# Mutations in a minibinder against a DUF1064 domain-containing protein

Target, a DUF1064 domain-containing protein from a marine sediment metagenome: MNGKKKYRNTPTYYNGLRFDSKAEGARAQELDMQKHVGAILFWLPQVTFRLGCAENKYRVDFLVVTKEGVRAEDVKGMETAKFKRDKKLWKAYGPCDLWIVRRQAKGWKMDIVEPSNTGQA

Starting binder, 66 residues: MSEKMKQLFKEVYKTLKKLIEKAIEEKDYKKVKEYLEILKTVAELFPESKEFAKEVIKEVEESLKK

Computed backbone of the complex, before any changes:
Amino acid sequence: MNGKKKYRNTPTYYNGLRFDSKAEGARAQELDMQKHVGAILFWLPQVTFRLGCAENKYRVDFLVVTKEGVRAEDVKGMETAKFKRDKKLWKAYGPCDLWIVRRQAKGWKMDIVEPSNTGQA
Amino acid sequence: MSEKMKQLFKEVYKTLKKLIEKAIEEKDYKKVKEYLEILKTVAELFPESKEFAKEVIKEVEESLKK
């Protein structure tokens, strides 16, 4: 029987919300600090988008709202076949930029997926 | 508003509704208030999105009155 700990994920809790990893929880704390100092207006956890058709669902870890606009964030981003497909779908159909956020020893590294909606808007 | 922006705000309001409903279920009325303030902020900052919030605002307010 495959146990729940096969992948060694440790749930993390922050502000009454459950996150699937310590990195996601740490990012939520980082975003709350950014909200406190006014760098962002607010954020929402676990927003699901339909990319192209109803069957292509993609849940981002965070949706972040600023005075300049809206971005999505996904913490981690192992380069699996599913993730590579989801990036292509986001690029074609995403409503805003998607930041692929990876925790570093000090701080965060972001890789930005810009959707091709500049010609479709 | 573009179709992609319409989709974005539909998902924002849908997510806010889910968060508010969960907070009501858990009787966490501090979070209910926080999420309602966010919902109103989105509507104020992005007035063209208000049409997508209409049913969500009505349903949440009715749930809070009972």
């Amino acid at each position: 029987m495959n146990g729940k700990k096969k992948y060694r994920n440790t749930p993390t809790y922050y502000n009454g919300l459950r996150f699937d990893s310590k990195a996601e929880g740490a990012r939520a704390q980082e975003l709350d600090m950014q909200k406190h100092v006014g760098a962002i207006l607010f954020w929402l956890p676990q927003v699901t988008f339909r990319l192209g058709c109803a069957e292509n669902k993609y849940r981002v870890d965070f949706l972040v709202v600023t005075k300049e606009g809206v971005r999505a964030e996904d913490v981690k981003g192992m380069e699996t076949a599913k993730f590579k497909r989801d990036k292509k779908l986001w690029k074609a159909y995403g409503p805003c930029d998607l930041w692929i956020v990876r925790r570093q020893a000090k701080g965060w590294k972001m890789d930005i997926v810009e959707p091709s909606n500049t010609g479709q808007a | 508003m573009s179709e992609k922006m319409k989709q974005l705000f539909k998902e924002v309001y849908k997510t806010l509704k889910k968060l508010i409903e969960k907070a009501i279920e858990e009787k966490d009325y501090k979070k209910v208030k926080e999420y309602l303030e966010i919902l109103k902020t989105v509507a104020e900052l992005f007035p063209e999105s208000k049409e997508f919030a209409k049913e969500v605002i009505k349903e949440v307010e009715e749930s809070l009155k009972k």

The target site centers on strands carrying Phe42, Leu44, Phe49, Leu63 and Val70, bordered by loop residues such as Asn15 and Pro95. The binder meets it with two helices and the loop after the second. All structures and binding effects here are computed rather than measured. Mutations are made in the binder, and each trial is compared with the parent, the best design so far.

## Trial 1: valine 12 to alanine

The Ala12 variant is annotated as affinity-lowering in the prediction. In helix 1, Val12 only grazes target Leu44 and Leu63, yet with alanine no reliable complex emerges. Valine may supply needed hydrophobic bulk, and it stays.

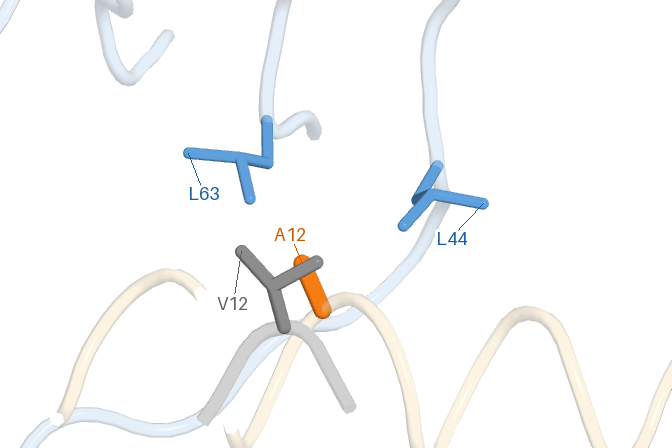
Valine 12 to alanine near target Leu44 and Leu63, with the old side chain gray, the new one orange and target residues blue. Only one of the repeated predictions is pictured each time, with dashes for its possible hydrogen bonds; the description keeps to bonds found in a majority of the models.

## Trial 2: methionine 5 to glutamine, valine 42 to leucine

The pair makes predicted binding much stronger. In helix 1, Met5 brushes target Pro95, while Gln5 has no lasting contact. In helix 2, Leu42 rests on target Phe42, as valine does. Elsewhere, binder Lys4 gains a hydrogen bond to the target Gly94 backbone, and binder Val12 settles against target Leu63. The longer leucine may improve the fit, but neither mutation is tested alone. Both carry forward.

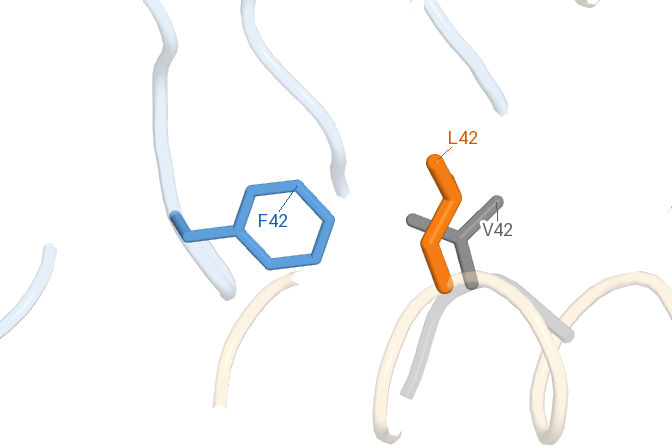
Valine 42 to leucine beside target Phe42.

## Trial 3: leucine 8 to isoleucine

On this prediction, Ile8 would make binding weaker. Leu8, in helix 1, nestles among target Phe49, Leu63, Val70 and Pro95, but isoleucine retains only Pro95. Branching closer to the backbone probably keeps it from filling this hydrophobic pocket. The parent stands.

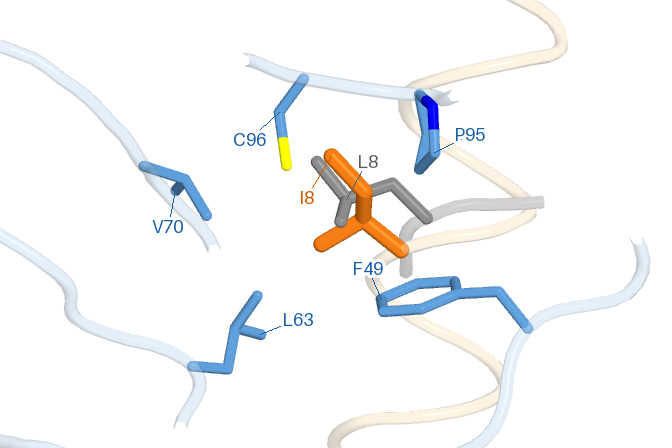
Leucine 8 to isoleucine among target Phe49, Leu63, Val70 and Pro95.

## Trial 4: leucine 8 to isoleucine, tyrosine 35 to isoleucine

This variant is annotated as strongly affinity-lowering in the prediction and is dropped. No dependable binding arrangement appears. Tyr35, in helix 2, only skims target Leu17 in the parent, but the decline exceeds that of Ile8 alone, suggesting that the ring helps support the interface or the fold.

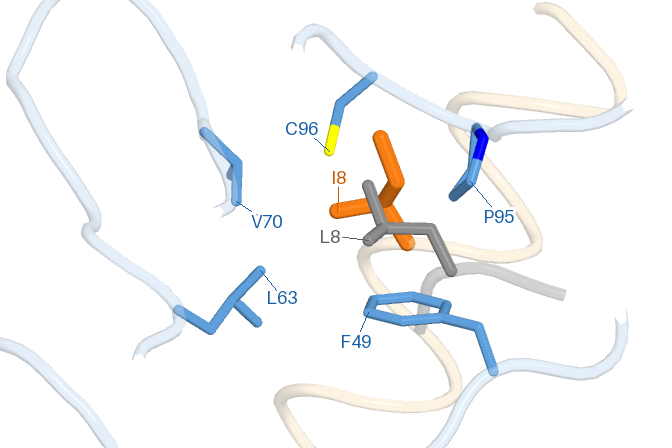
Leucine 8 to isoleucine, with target Phe49, Leu63, Val70 and Pro95.

## Trial 5: leucine 19 to tryptophan

Trp19 makes modelled binding much weaker. Leu19, in helix 1, lies against target Pro45, and tryptophan adds target Leu44. Farther along the helix, however, binder Lys4 loses target Tyr93, Gly94 and Pro95. The bulky ring may lever the helix out of position. Leucine stays.

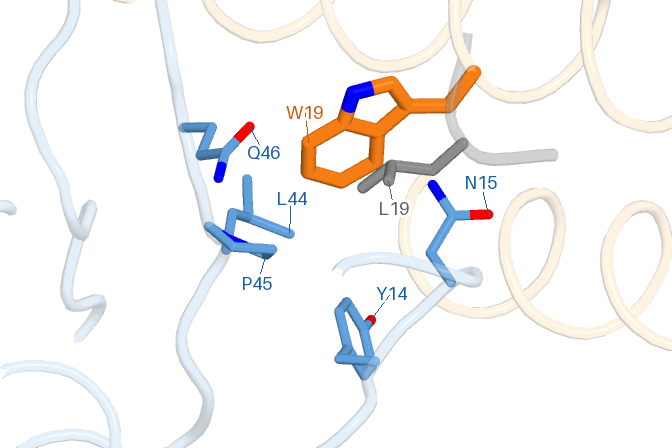
Leucine 19 to tryptophan beside target Leu44 and Pro45.

## Trial 6: phenylalanine 46 to tyrosine

On this prediction, Tyr46 would make binding weaker. Phe46, in the binder's loop, sits against target Val70, whereas tyrosine makes only glancing contact with target Thr66, Gly69 and Val70. The added hydroxyl may be hard to accommodate. The parent is kept.

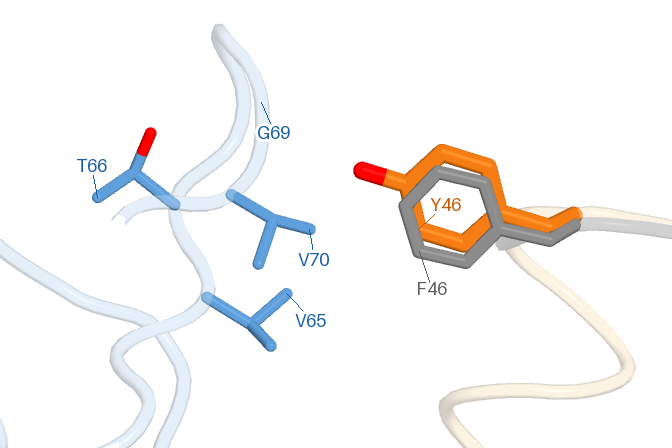
Phenylalanine 46 to tyrosine near target Thr66, Gly69 and Val70.

## Trial 7: leucine 16 to isoleucine, leucine 45 to methionine

This variant is annotated as roughly affinity-preserving in the prediction. Ile16, in helix 1, firms up a marginal contact with target Leu44. Met45, in helix 2, keeps target Leu41 and adds Val65. These conservative hydrophobic swaps bring no clear net benefit, and neither is retained.

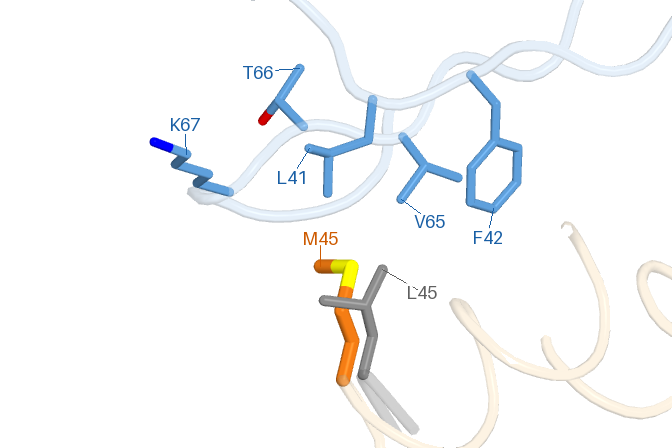
Leucine 45 to methionine near target Leu41 and Val65.

## Trial 8: lysine 4 to arginine

Arg4 makes predicted binding stronger. Lys4, early in helix 1, leans on target Tyr93 and Pro95 and hydrogen bonds to the Gly94 backbone. Arginine keeps these contacts and adds bonds to the backbones of target Ala92 and Ser116. Its guanidinium group can engage several carbonyl oxygens at once, which likely explains the gain. This variant becomes the parent.

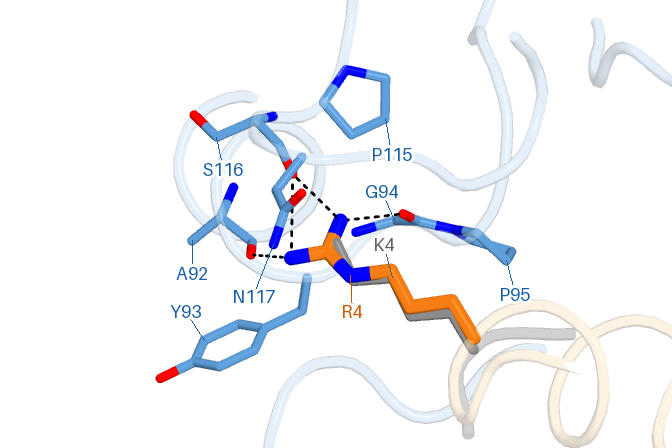
Lysine 4 to arginine among target Ala92, Tyr93, Gly94, Pro95 and Ser116.

## Trial 9: lysine 14 to glutamate, leucine 45 to isoleucine

On this prediction, the pair would make binding much weaker. Lys14, in helix 1, lies near the like-charged target Arg50, and glutamate removes that repulsion without forming a stable contact. Binder Ile45 meets target Leu41, as leucine does. The contacts do not explain the loss, and both mutations are dropped.

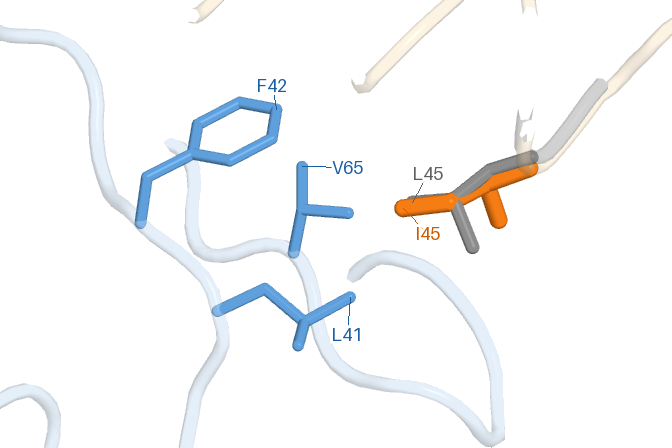
Leucine 45 to isoleucine beside target Leu41.

## Trial 10: isoleucine 38 to aspartate

The Asp38 variant is annotated as affinity-enhancing in the prediction. Ile38, in helix 2, rests on target Phe42. Aspartate keeps that contact and forms a salt bridge with target Lys35, while binder Val12 and Thr15 gain target Leu44. Charge pairing appears to suit this spot better than hydrophobic bulk. Asp38 carries forward.

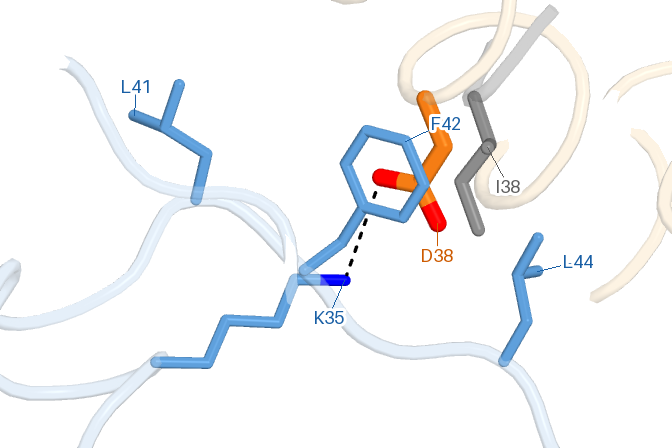
Isoleucine 38 to aspartate beside target Lys35 and Phe42.

## Trial 11: arginine 4 to tryptophan, aspartate 38 to leucine

Together these make computed binding much weaker. Trp4 retains target Tyr93 but loses Pro95 and the backbone hydrogen bonds. Leu38 retains target Phe42 but cannot pair with Lys35. Binder Lys31 also loses its bond to the target Asn15 backbone. Stripping polar anchors from both helices is the likely cause, and the parent stands.

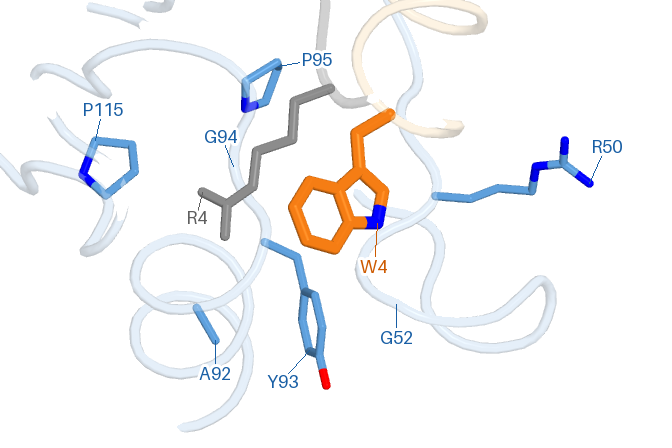
Arginine 4 to tryptophan near target Ala92, Tyr93, Gly94 and Pro95.

## Trial 12: lysine 31 to arginine, phenylalanine 46 to tryptophan

On this prediction, the two would make binding weaker. In helix 2, Arg31 keeps lysine's contacts with target Asn15 and adds a hydrogen bond to it. Binder Trp46 holds target Val70 but loses Gly69. As with tyrosine, a larger ring may fit poorly, though the two effects cannot be separated. Neither mutation is kept.

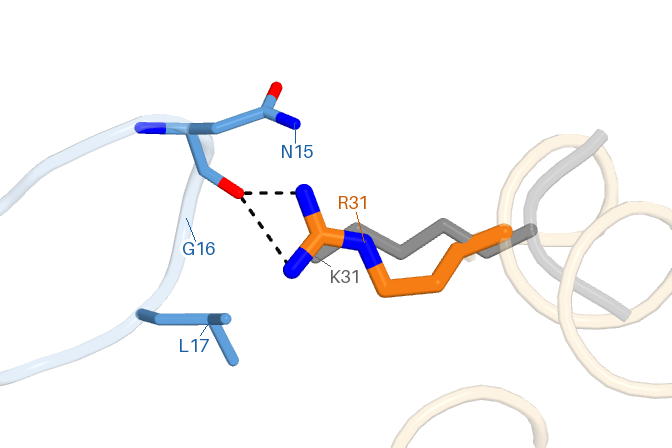
Lysine 31 to arginine beside target Asn15.

## Trial 13: arginine 4 to methionine, leucine 45 to lysine

This variant is annotated as affinity-lowering in the prediction. Met4 touches target Tyr93 and Asn117, but its side chain cannot donate hydrogen bonds. Binder Lys45 adds target Leu41 to leucine's contact with target Lys67, placing like charges together. Either mutation could contribute, and the parent is unchanged.

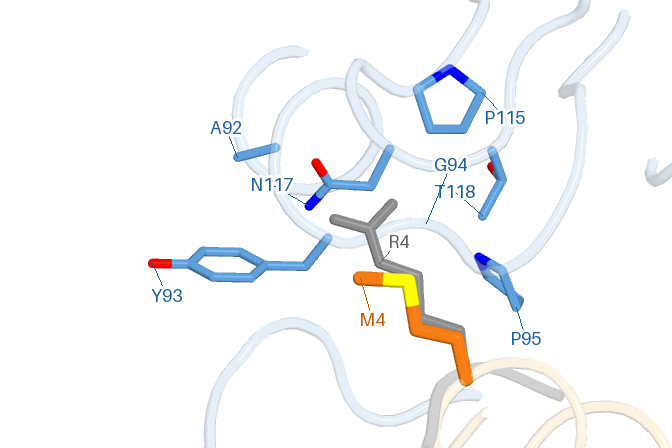
Arginine 4 to methionine near target Tyr93, Gly94 and Asn117.

## Trial 14: arginine 4 to tryptophan

Trp4 alone makes predicted binding weaker. It lies against target Pro95 and Asn117, without arginine's bonds to the Ala92 and Gly94 backbones, so nonpolar contact seems a poor substitute. The decline is smaller than in trial 11, implying that Leu38 adds to the loss there. Arginine stays.

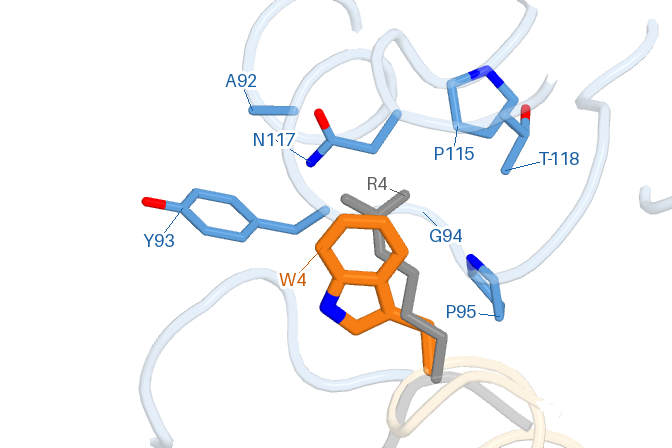
Arginine 4 to tryptophan near target Gly94, Pro95 and Asn117.

## Trial 15: leucine 8 to tyrosine, aspartate 38 to threonine

On this prediction, the pair would make binding much weaker. Tyr8 keeps target Phe49 and Pro95 but loses Leu63 and Val70, while Thr38 gives up the salt bridge to target Lys35. Binder Glu11 gains a salt bridge to target Arg50, but binder Gln7 loses its bond to that residue's backbone. Poor pocket fit and lost charge pairing may both matter. The variant is dropped.

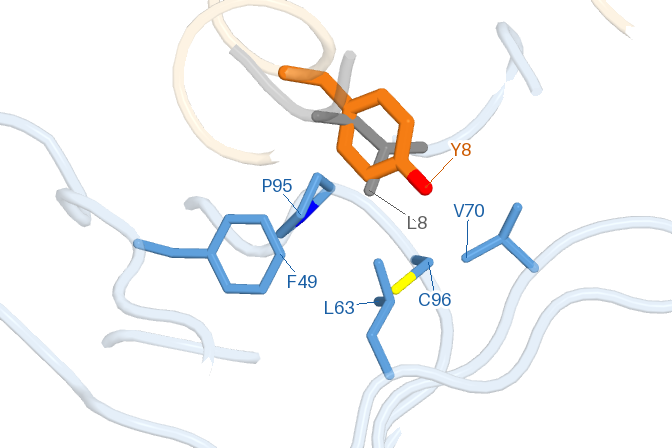
Leucine 8 to tyrosine among target Phe49, Leu63, Val70 and Pro95.

## Trial 16: alanine 23 to phenylalanine, threonine 41 to isoleucine

This variant is annotated as affinity-enhancing in the prediction. Ala23, in helix 1, has no persistent target contact, whereas phenylalanine reaches target Gly16 and Leu17. In helix 2, Ile41 keeps threonine's contacts with target Leu41 and Phe42 while replacing a hydroxyl with hydrocarbon. Both plausibly bury more nonpolar surface, though neither is isolated. Both carry forward.

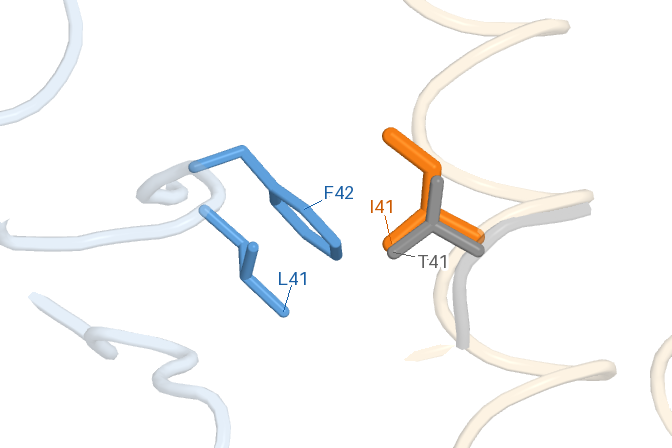
Threonine 41 to isoleucine beside target Leu41 and Phe42.

## The final design

The best design overall comes from trial 16 and carries Arg4, Gln5, Phe23, Asp38, Ile41 and Leu42. Its interface is modelled with confidence, and its predicted binding is much stronger than that of the starting binder.

Final sequence: MSERQKQLFKEVYKTLKKLIEKFIEEKDYKKVKEYLEDLKILAELFPESKEFAKEVIKEVEESLKK

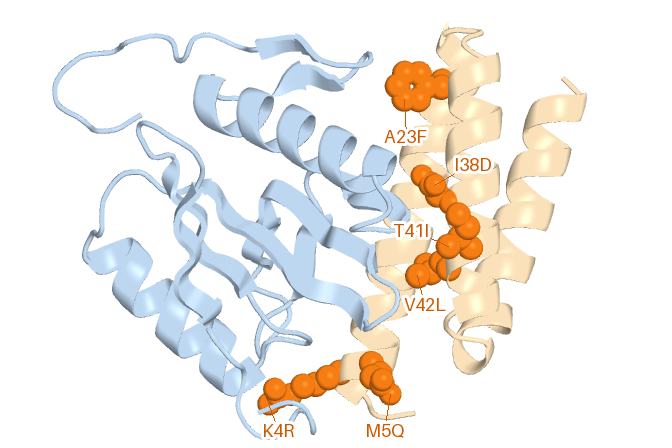
The final complex, with the target pale blue, the binder pale orange and side chains that differ from the start as orange spheres.

## What the target wants from a binder

The predictions favor a closely fitted hydrophobic center. Binder Leu8 fills the pocket of target Phe49, Leu63, Val70 and Pro95, supported by Val12 at target Leu63, Leu19 at target Pro45 and Phe46 at target Val70. Binder Phe23 near target Leu17, and Ile41 and Leu42 on target Phe42, are also favored, though each is tested only within a pair.

Around this center, the predictions favor two polar anchors: arginine at binder position 4 for the target's backbone carbonyls, and aspartate at 38 for target Lys35. They argue against replacing either with an uncharged side chain, shrinking binder position 12, reshaping 8, or putting larger rings at 19 or 46. An added contact is not enough when it comes at the cost of those already holding the binder in place.